Side-chain replacements in an antibody Fv against an HPt domain-containing protein

The target is an HPt domain-containing protein from Thiothrix lacustris.

Here is the target sequence: MSNKMFAAMGAVAMQIGEKETIELFQFALPIVIERQHALEQHLRAKEWAEFKQFAHKSIGSVRIYGSERLEVLLRQAHDIDNDGVDLLAYQQELSKEFEAVIDGIREWLAAH

Here is the starting Fv, with each chain numbered sequentially: VH: QVQLKQSDAELVKPGASVKISCKASGYILTNSSLHWVKQKPEQGLDWIGYIYFYDGKTKYNEKFKDKVTLTADKSSSTASMHLNSLTSEDSAVYFCKRDDEPFFYWGQGTTLTVSS VL: DILMTQSHKFMSTSVGDRVSITCKASQDIIILVAWYQQKPGRSPKVLIYSADFRDTGVPDRFTGSGSGTDFTLTISNVQSEDLTDYFCQQLLIPQWTFGVGTKLELK

This is the structural model for those sequences.
Amino acid sequence: MSNKMFAAMGAVAMQIGEKETIELFQFALPIVIERQHALEQHLRAKEWAEFKQFAHKSIGSVRIYGSERLEVLLRQAHDIDNDGVDLLAYQQELSKEFEAVIDGIREWLAAH
Amino acid sequence: QVQLKQSDAELVKPGASVKISCKASGYILTNSSLHWVKQKPEQGLDWIGYIYFYDGKTKYNEKFKDKVTLTADKSSSTASMHLNSLTSEDSAVYFCKRDDEPFFYWGQGTTLTVSS
Amino acid sequence: DILMTQSHKFMSTSVGDRVSITCKASQDIIILVAWYQQKPGRSPKVLIYSADFRDTGVPDRFTGSGSGTDFTLTISNVQSEDLTDYFCQQLLIPQWTFGVGTKLELK
């Protein structure tokens, strides 16, 4: 878990309380996992309209976890079908950042 | 694209029970939850509860815990809300919605009228 | 429960005007709020989520702002089709409560 994600999750807990943060993250975790799977499925199938829409909707849902790189990747979905996009590199980085967020949520929950 | 189709409007007598269904289509439902919301005429929306399709786990608003039972059938991609011991206070439009943050997909609503 | 308060049940405006609809949470919800539009006989449609993030296909004249407890939906250059109901909802924890709504009417 990156220092920024850890700080962001700690800031949520300081702002709304530890108990409330536990409830929020427990509810959110399966949603974030489903979000990653749906995005990767659309990307693999080159369903660009669906991918762009789902990526756009995902930006709001991940902002509180402090992954600036994931937000950048989700915003770059607007241009996913442009010439010169390295789809393999993009897919690998997207998966890595989603897994980092998911693991960060799990680590935070395990520590609290 | 996700679509949620709800069962038709119901007119029922006080004391009866009713089942309102919501069929999901348009994508693979693996880790999906389905939420239910009550709306009385010219009033706000009340969250009733949710159910996960994959294991049937539920969570209820305490206000509705004794009124409502949620079930789901993965094979037909259909969730159902059972309301018991109906009174006029249960007359409302009931929506199912997919809680794939942030709640982008709503069913068309099912109007329930409880009248003697 | 987190109470979501929309202070005006009705607001009057004219086509072309700028109007702001407010929502106040009874506790800090960070940015975890959504705004919905609902036309008579229809299901709600999300406009804004995460306080200021506009959903796909929502016109630019709809903007959201705020954090913590005070949130605002602003409609610039109001159109006749905008004269309908608007709800806020907190997305922090169950029970995901809604505001009672604000009906936007022609002045």
């Amino acid at each position: 878990m990156s220092n920024k994600m850890f700080a962001a999750m700690g800031a949520v807990a300081m702002q709304i309380g530890e108990k409330e943060t536990i409830e929020l993250f427990q509810f959110a975790l399966p949603i974030v996992i489903e979000r990653q799977h749906a995005l990767e499925q659309h990307l693999r199938a080159k369903e660009w309209a669906e991918f762009k829409q789902f990526a756009h909707k995902s930006i709001g849902s991940v902002r509180i976890y402090g992954s600036e790189r994931l937000e950048v990747l989700l915003r770059q979905a607007h241009d996913i079908d442009n010439d010169g996009v390295d789809l393999l590199a993009y897919q690998q980085e997207l998966s890595k950042e989603f897994e980092a967020v998911i693991d960060g949520i799990r680590e935070w929950l395990a520590a609290h | 694209q996700v679509q949620l189709k709800q069962s038709d409007a119901e007119l029922v007598k006080p004391g009866a029970s009713v089942k309102i269904s919501c069929k999901a289509s348009g994508y693979i439902l693996t880790n999906s939850s389905l939420h239910w919301v009550k709306q009385k005429p010219e009033q706000g929306l009340d969250w009733i509860g949710y159910i996960y399709f994959y294991d049937g786990k539920t969570k209820y608003n305490e206000k509705f815990k004794d009124k409502v039972t949620l079930t789901a059938d993965k094979s037909s991609s259909t969730a159902s809300m059972h309301l018991n011991s109906l009174t006029s206070e249960d007359s409302a439009v009931y929506f199912c919605k997919r809680d794939d943050e942030p709640f982008f997909y709503w069913g068309q609503g099912t109007t329930l009228t409880v009248s003697s | 429960d987190i109470l979501m308060t929309q202070s005006h049940k009705f607001m009057s405006t004219s086509v072309g005007d700028r109007v702001s609809i407010t929502c106040k949470a009874s506790q800090d919800i960070i940015i975890l709020v959504a705004w919905y539009q609902q036309k008579p006989g229809r299901s709600p449609k999300v406009l804004i989520y995460s306080a200021d993030f506009r959903d796909t296909g929502v016109p630019d004249r709809f903007t959201g702002s705020g954090s913590g407890t005070d949130f605002t939906l602003t409609i610039s250059n109001v159109q006749s089709e905008d004269l309908t109901d608007y709800f806020c909802q907190q997305l922090l924890i169950p029970q995901w409560t809604f505001g009672v709504g604000t009906k936007l009417e022609l002045k």

Every structure and every judgement of binding here comes from computation rather than experiment.

Carrying N to H at VH position 31, the binder is predicted to be unchanged in binding relative to the parent sequence, meaning the best design so far. In CDR-H1, the asparagine only grazes target P30 and E34. Histidine makes a hydrogen bond to E34, while VL I93 loses its packing against target E20. The gain and loss may cancel, and we keep the parent sequence.

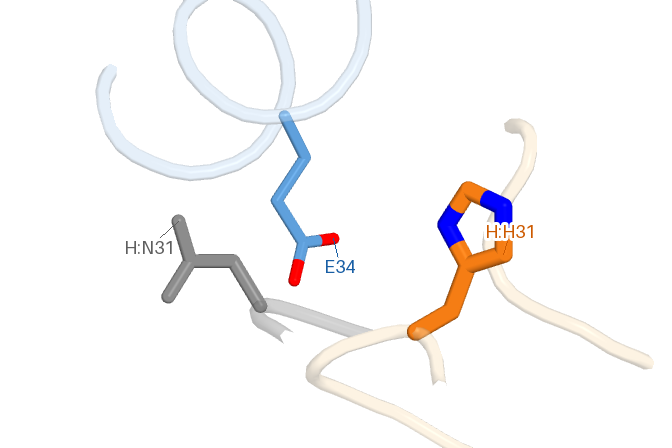
N to H at VH position 31, with the old binder laid onto the new pose, shows the old side chain in gray, the new in orange and target E34 in blue. These views use one predicted model apiece and draw its polar contacts as dashes; only those that persist from model to model count as bonds in the text.

The computed verdict on T to S at VL position 56 is unchanged binding. Either residue at this CDR-L2 position just brushes target Q53 and H56, so threonine's extra methyl group seems to contribute little. VL I93 again slips off target E20, and the threonine stays.

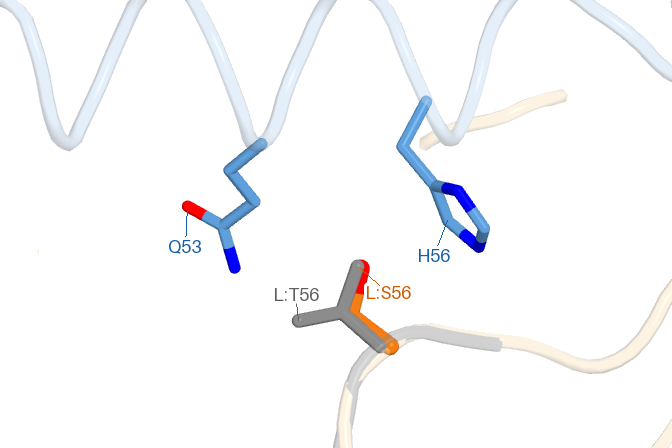
T to S at VL position 56 appears beside target Q53 and H56.

For the variant with N to L at VH position 31, the prediction is binding on par with the parent sequence. Leucine turns a glancing contact into packing against target I33 and E34, but the backbone of VL R54 loses its hydrogen bond to target H56. Once more a new local contact brings no net gain, and we keep the asparagine.

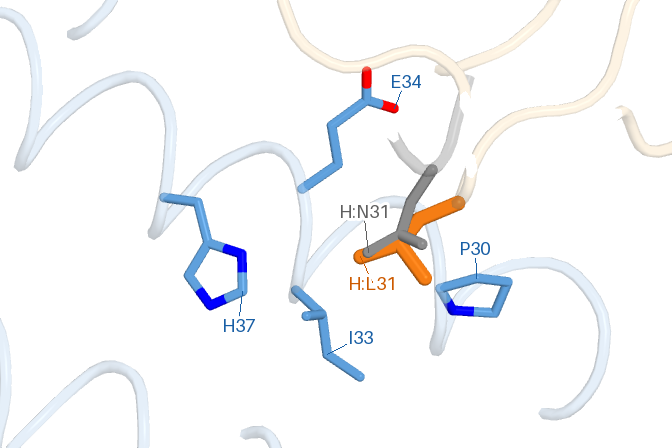
N to L at VH position 31 is shown with target P30, I33, E34 and H37.

My guess from the modelling is that F to D at VL position 53 weakens binding greatly. The CDR-L2 phenylalanine lies against target H56 and I59, whereas the aspartate variant cannot be placed reliably on the target. A small, charged group is presumably a poor substitute for a broad ring on that surface. The phenylalanine stays.

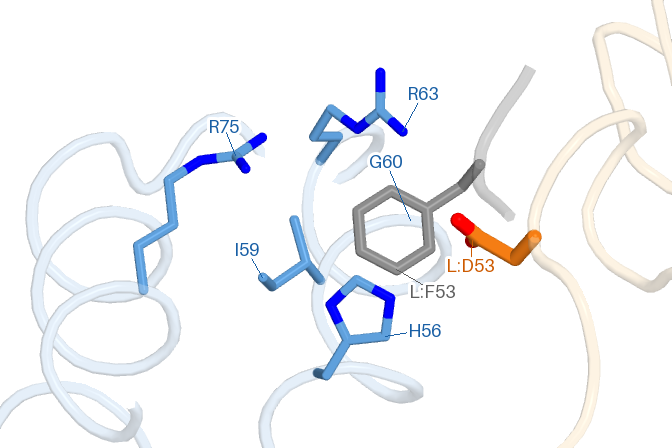
F to D at VL position 53 is shown with target H56, I59, G60, R63 and R75.

Carrying L to S at VL position 32, the binder is severely impaired in predicted binding relative to the parent sequence. This CDR-L1 leucine rests on two hydrophobic target residues, L24 and I64. With serine, no trustworthy arrangement of the complex emerges. I infer that serine is too short and polar to cover the patch, and we retain the leucine.

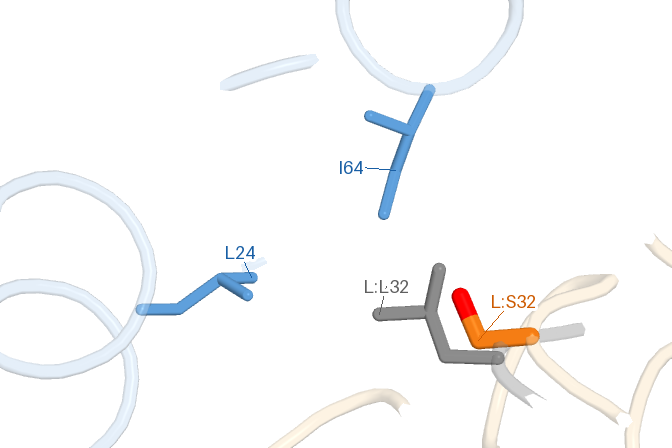
L to S at VL position 32 appears beside target L24 and I64.

The verdict on S to P at VH position 33 is improved predicted binding. The CDR-H1 serine has no consistent contact with the target, while proline sits against target F27. Proline rings often pair well with aromatic faces, and the restricted backbone may also steady the loop. Elsewhere, VH N31 gains packing against target P30, and the backbone of VL S50 gains a hydrogen bond to target R63. This variant becomes the parent sequence.

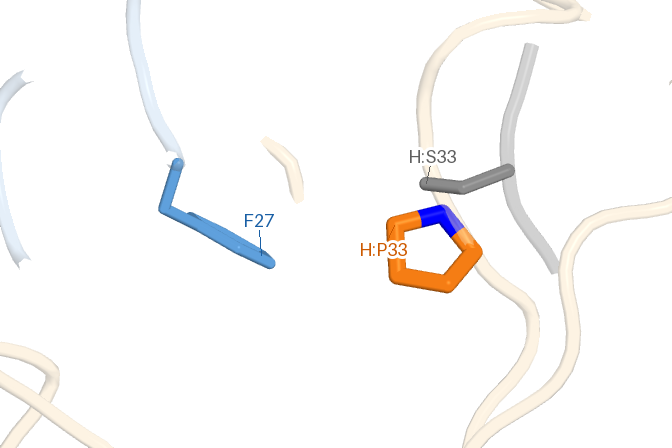
S to P at VH position 33 is shown with target F27.

For D to T at VL position 55, the prediction is much looser binding than the parent sequence. The aspartate, in CDR-L2, forms a salt bridge with target K57. The threonine variant has no dependable placement, so we cannot read its contacts, but losing the negative charge is the likely cause. We keep the aspartate.

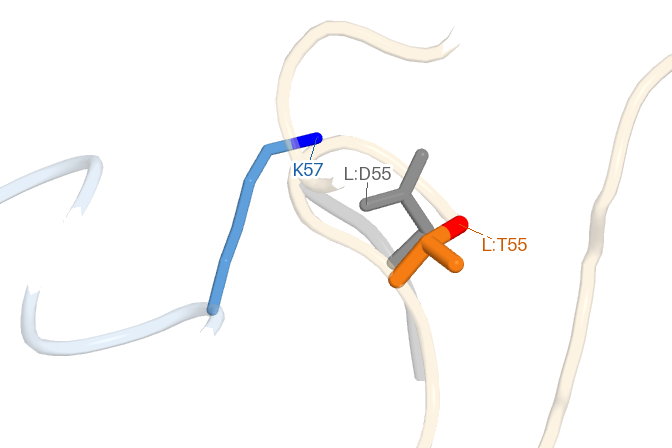
D to T at VL position 55 is shown with target K57, with the variant laid onto the earlier design's pose.

My expectation from the calculation is that N to I at VH position 31 weakens binding. With VH P33 in place, the asparagine now hydrogen bonds to the backbone of target P30 and, through its own backbone, to target E34. Isoleucine preserves the packing against both but makes neither bond, and VL S50 loses its bond to the backbone of target G60. The position may have become more selective since histidine and leucine were tolerated, although those variants have a different parent sequence. Asparagine stays.

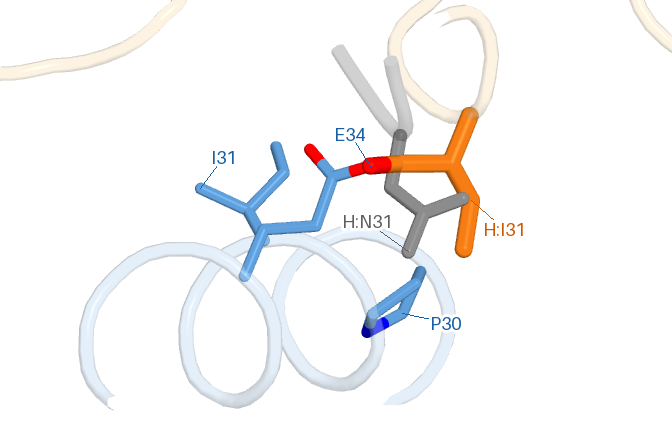
N to I at VH position 31 appears with target P30, I31 and E34.

Carrying P to S at VH position 102, the binder is improved in modelled binding over the parent sequence. This CDR-H3 proline only skims target R35 and K57. Serine packs against K57 and hydrogen bonds to both its backbone and target S61, while neighbouring VH E101 gains a hydrogen bond to target Y65. The site seems to suit a small residue that can donate hydrogen bonds, which proline cannot do. We carry the serine forward alongside VH P33.

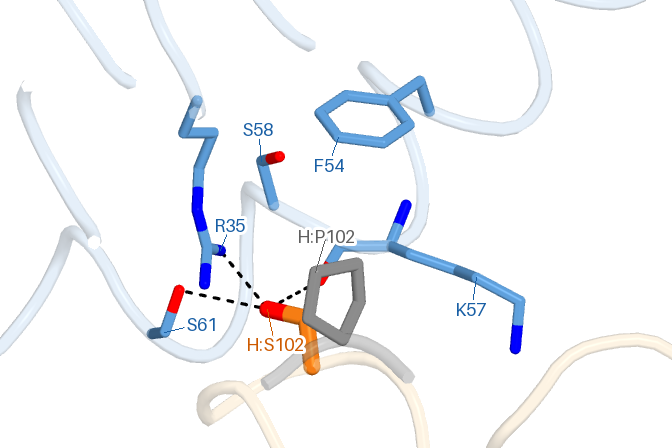
P to S at VH position 102 is shown with target R35, F54, K57, S58 and S61.

The computed verdict on D to Q at VL position 55 is sharply reduced binding. The salt bridge to target K57 gives way to a faint contact. Threonine and glutamine differ in length, but both are polar and neutral, so their shared result suggests that the charge is what matters. The aspartate remains.

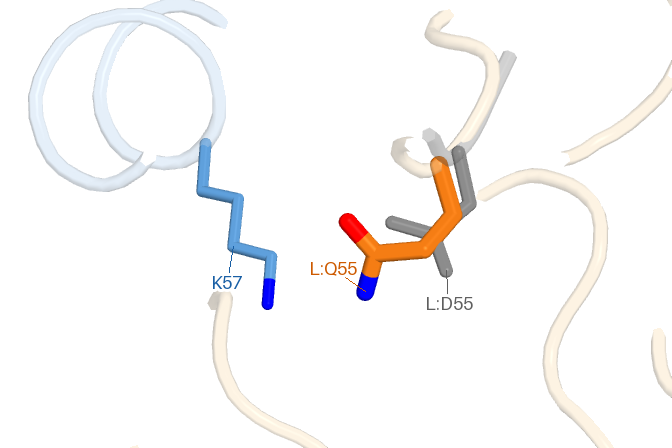
D to Q at VL position 55 appears beside target K57.

With Y to F at VH position 27, the binder is predicted to be on par with the parent sequence. The CDR-H1 tyrosine scarcely reaches target E34 and A38, and phenylalanine makes no lasting target contact. Packing between VL I93 and target E20 also disappears. The hydroxyl seems dispensable at this edge of the interface, but with nothing gained we keep tyrosine.

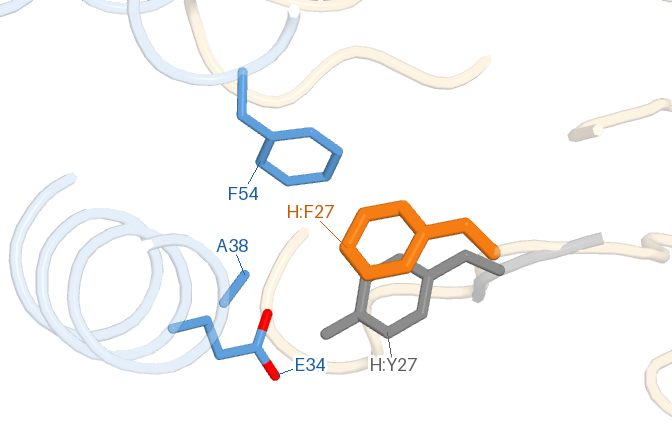
Y to F at VH position 27 is shown with target E34, A38 and F54.

My guess, following the prediction, is that S to Y at VL position 50 weakens binding. The CDR-L2 serine sits against target G60 and hydrogen bonds to its backbone. Tyrosine covers target G60 and S61 and retains the bond from its own backbone to target R63, but loses the bond to G60. Nearby, VH S102 loses its bond to target S61, VL I31 comes off target R63, and VL Y49 comes off target G60. Gains between VL I30 and target V12, and between VL R54 and target H56, do not compensate. The large ring probably crowds a close-fitting spot, and serine stays.

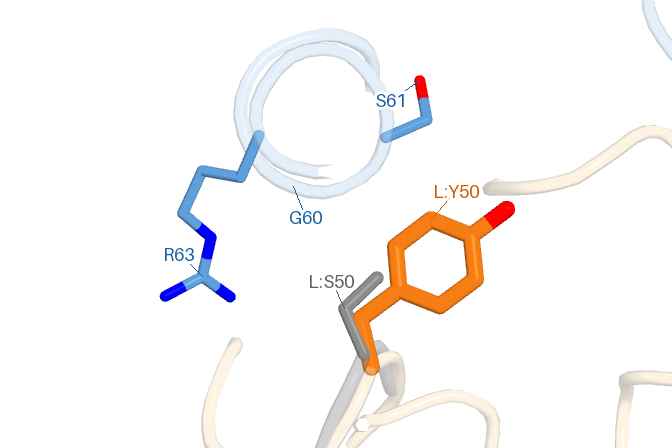
S to Y at VL position 50 appears with target G60, S61 and R63.

Carrying L to V at VL position 92, the binder is essentially unchanged from the parent sequence in computed binding. The CDR-L3 leucine lies against target I16 and L24, while the shorter valine only brushes these and target E20. VL L32 loses its packing with target L24, and VH N31 its bond to the backbone of target P30. Those losses may be offset as VL I30 meets target V12 and the VL R54 backbone bonds to target H56. We keep leucine.

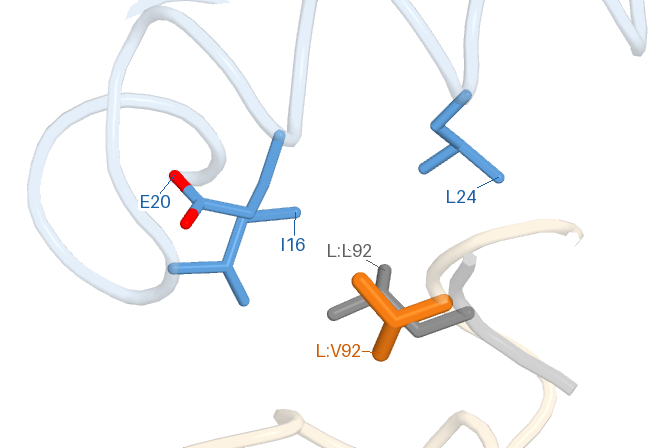
L to V at VL position 92 is shown with target I16, E20 and L24.

The verdict on F to D at VL position 53, now in the parent sequence containing VH P33 and S102, is reduced predicted binding. The ring covers target H56, I59 and G60, whereas aspartate hardly reaches G60. Hydrogen bonds also rearrange: VH E101 trades target Y65 for S61, VH S102 loses target S61 but adds a backbone bond to target K57, and VL T56 gains target Q53. These apparently cannot make up for the missing aromatic surface, so phenylalanine stays.

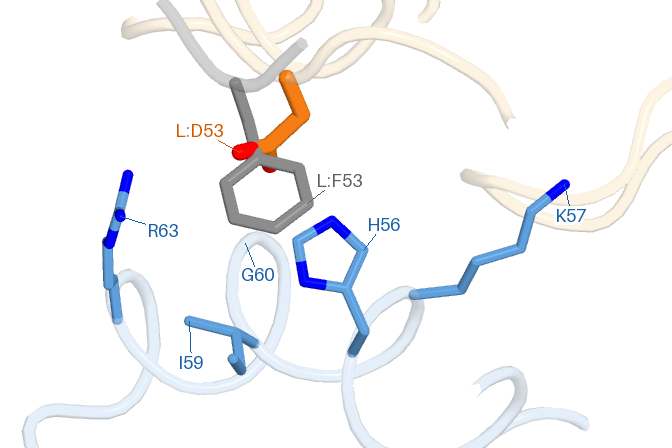
F to D at VL position 53 appears with target H56, K57, I59, G60 and R63.

For E to F at VH position 101, the prediction is tighter binding than the parent sequence. The CDR-H3 glutamate rests against target S61 and hydrogen bonds to target Y65. Phenylalanine instead settles among target L24, F27, A28 and I31, all nonpolar. Burying that patch plausibly outweighs the lost glutamate contacts, along with the loss of VH L29 packing against target E34 and of the VH N31 bond to the backbone of target P30. We keep this replacement.

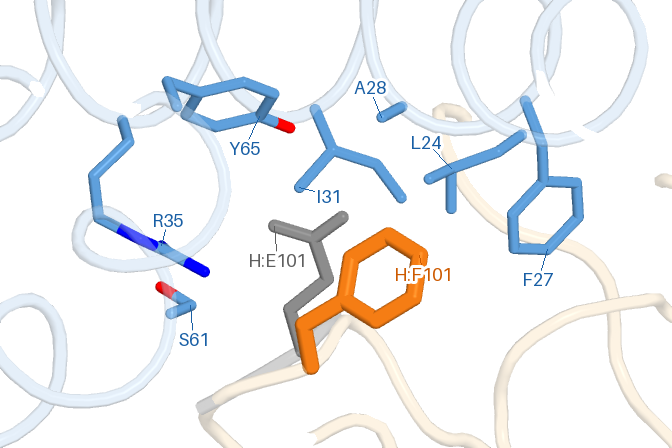
E to F at VH position 101 is shown with target L24, F27, A28, I31, R35, S61 and Y65.

The best design overall therefore combines three VH replacements: S to P at position 33, E to F at position 101 and P to S at position 102. Its predicted binding is far better than that of the starting design, with moderate confidence in the modelled interface.

Here is its sequence: VH: QVQLKQSDAELVKPGASVKISCKASGYILTNSPLHWVKQKPEQGLDWIGYIYFYDGKTKYNEKFKDKVTLTADKSSSTASMHLNSLTSEDSAVYFCKRDDFSFFYWGQGTTLTVSS VL: DILMTQSHKFMSTSVGDRVSITCKASQDIIILVAWYQQKPGRSPKVLIYSADFRDTGVPDRFTGSGSGTDFTLTISNVQSEDLTDYFCQQLLIPQWTFGVGTKLELK

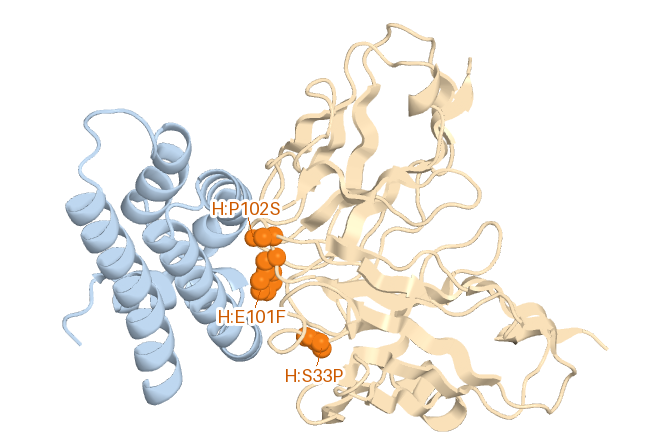
The whole final complex shows the target in pale blue, the binder in pale orange and the side chains that differ from the start as orange spheres.

So what does this target want? The predictions favor nonpolar side chains over its hydrophobic patches: VH P33 on target F27, VH F101 among target L24, F27, A28 and I31, VL L32 on target L24 and I64, and VL F53 across target H56, I59 and G60. They favor small hydrogen-bonding residues close to its backbone, with VH S102 at target K57 and VL S50 at target G60. They also favor a negative charge at VL position 55, opposite target K57, and asparagine over isoleucine at VH position 31. The final model adds to this picture salt bridges from VL D52 to target R63 and from VH D100 to target R35, though no variant tests them.

The conservative replacements at VH position 27 and VL positions 56 and 92 make little computed difference. What the predictions discourage is neutralizing VL D55, putting a bulky ring at VL position 50, or exchanging VL L32 or F53 for a small polar or charged side chain.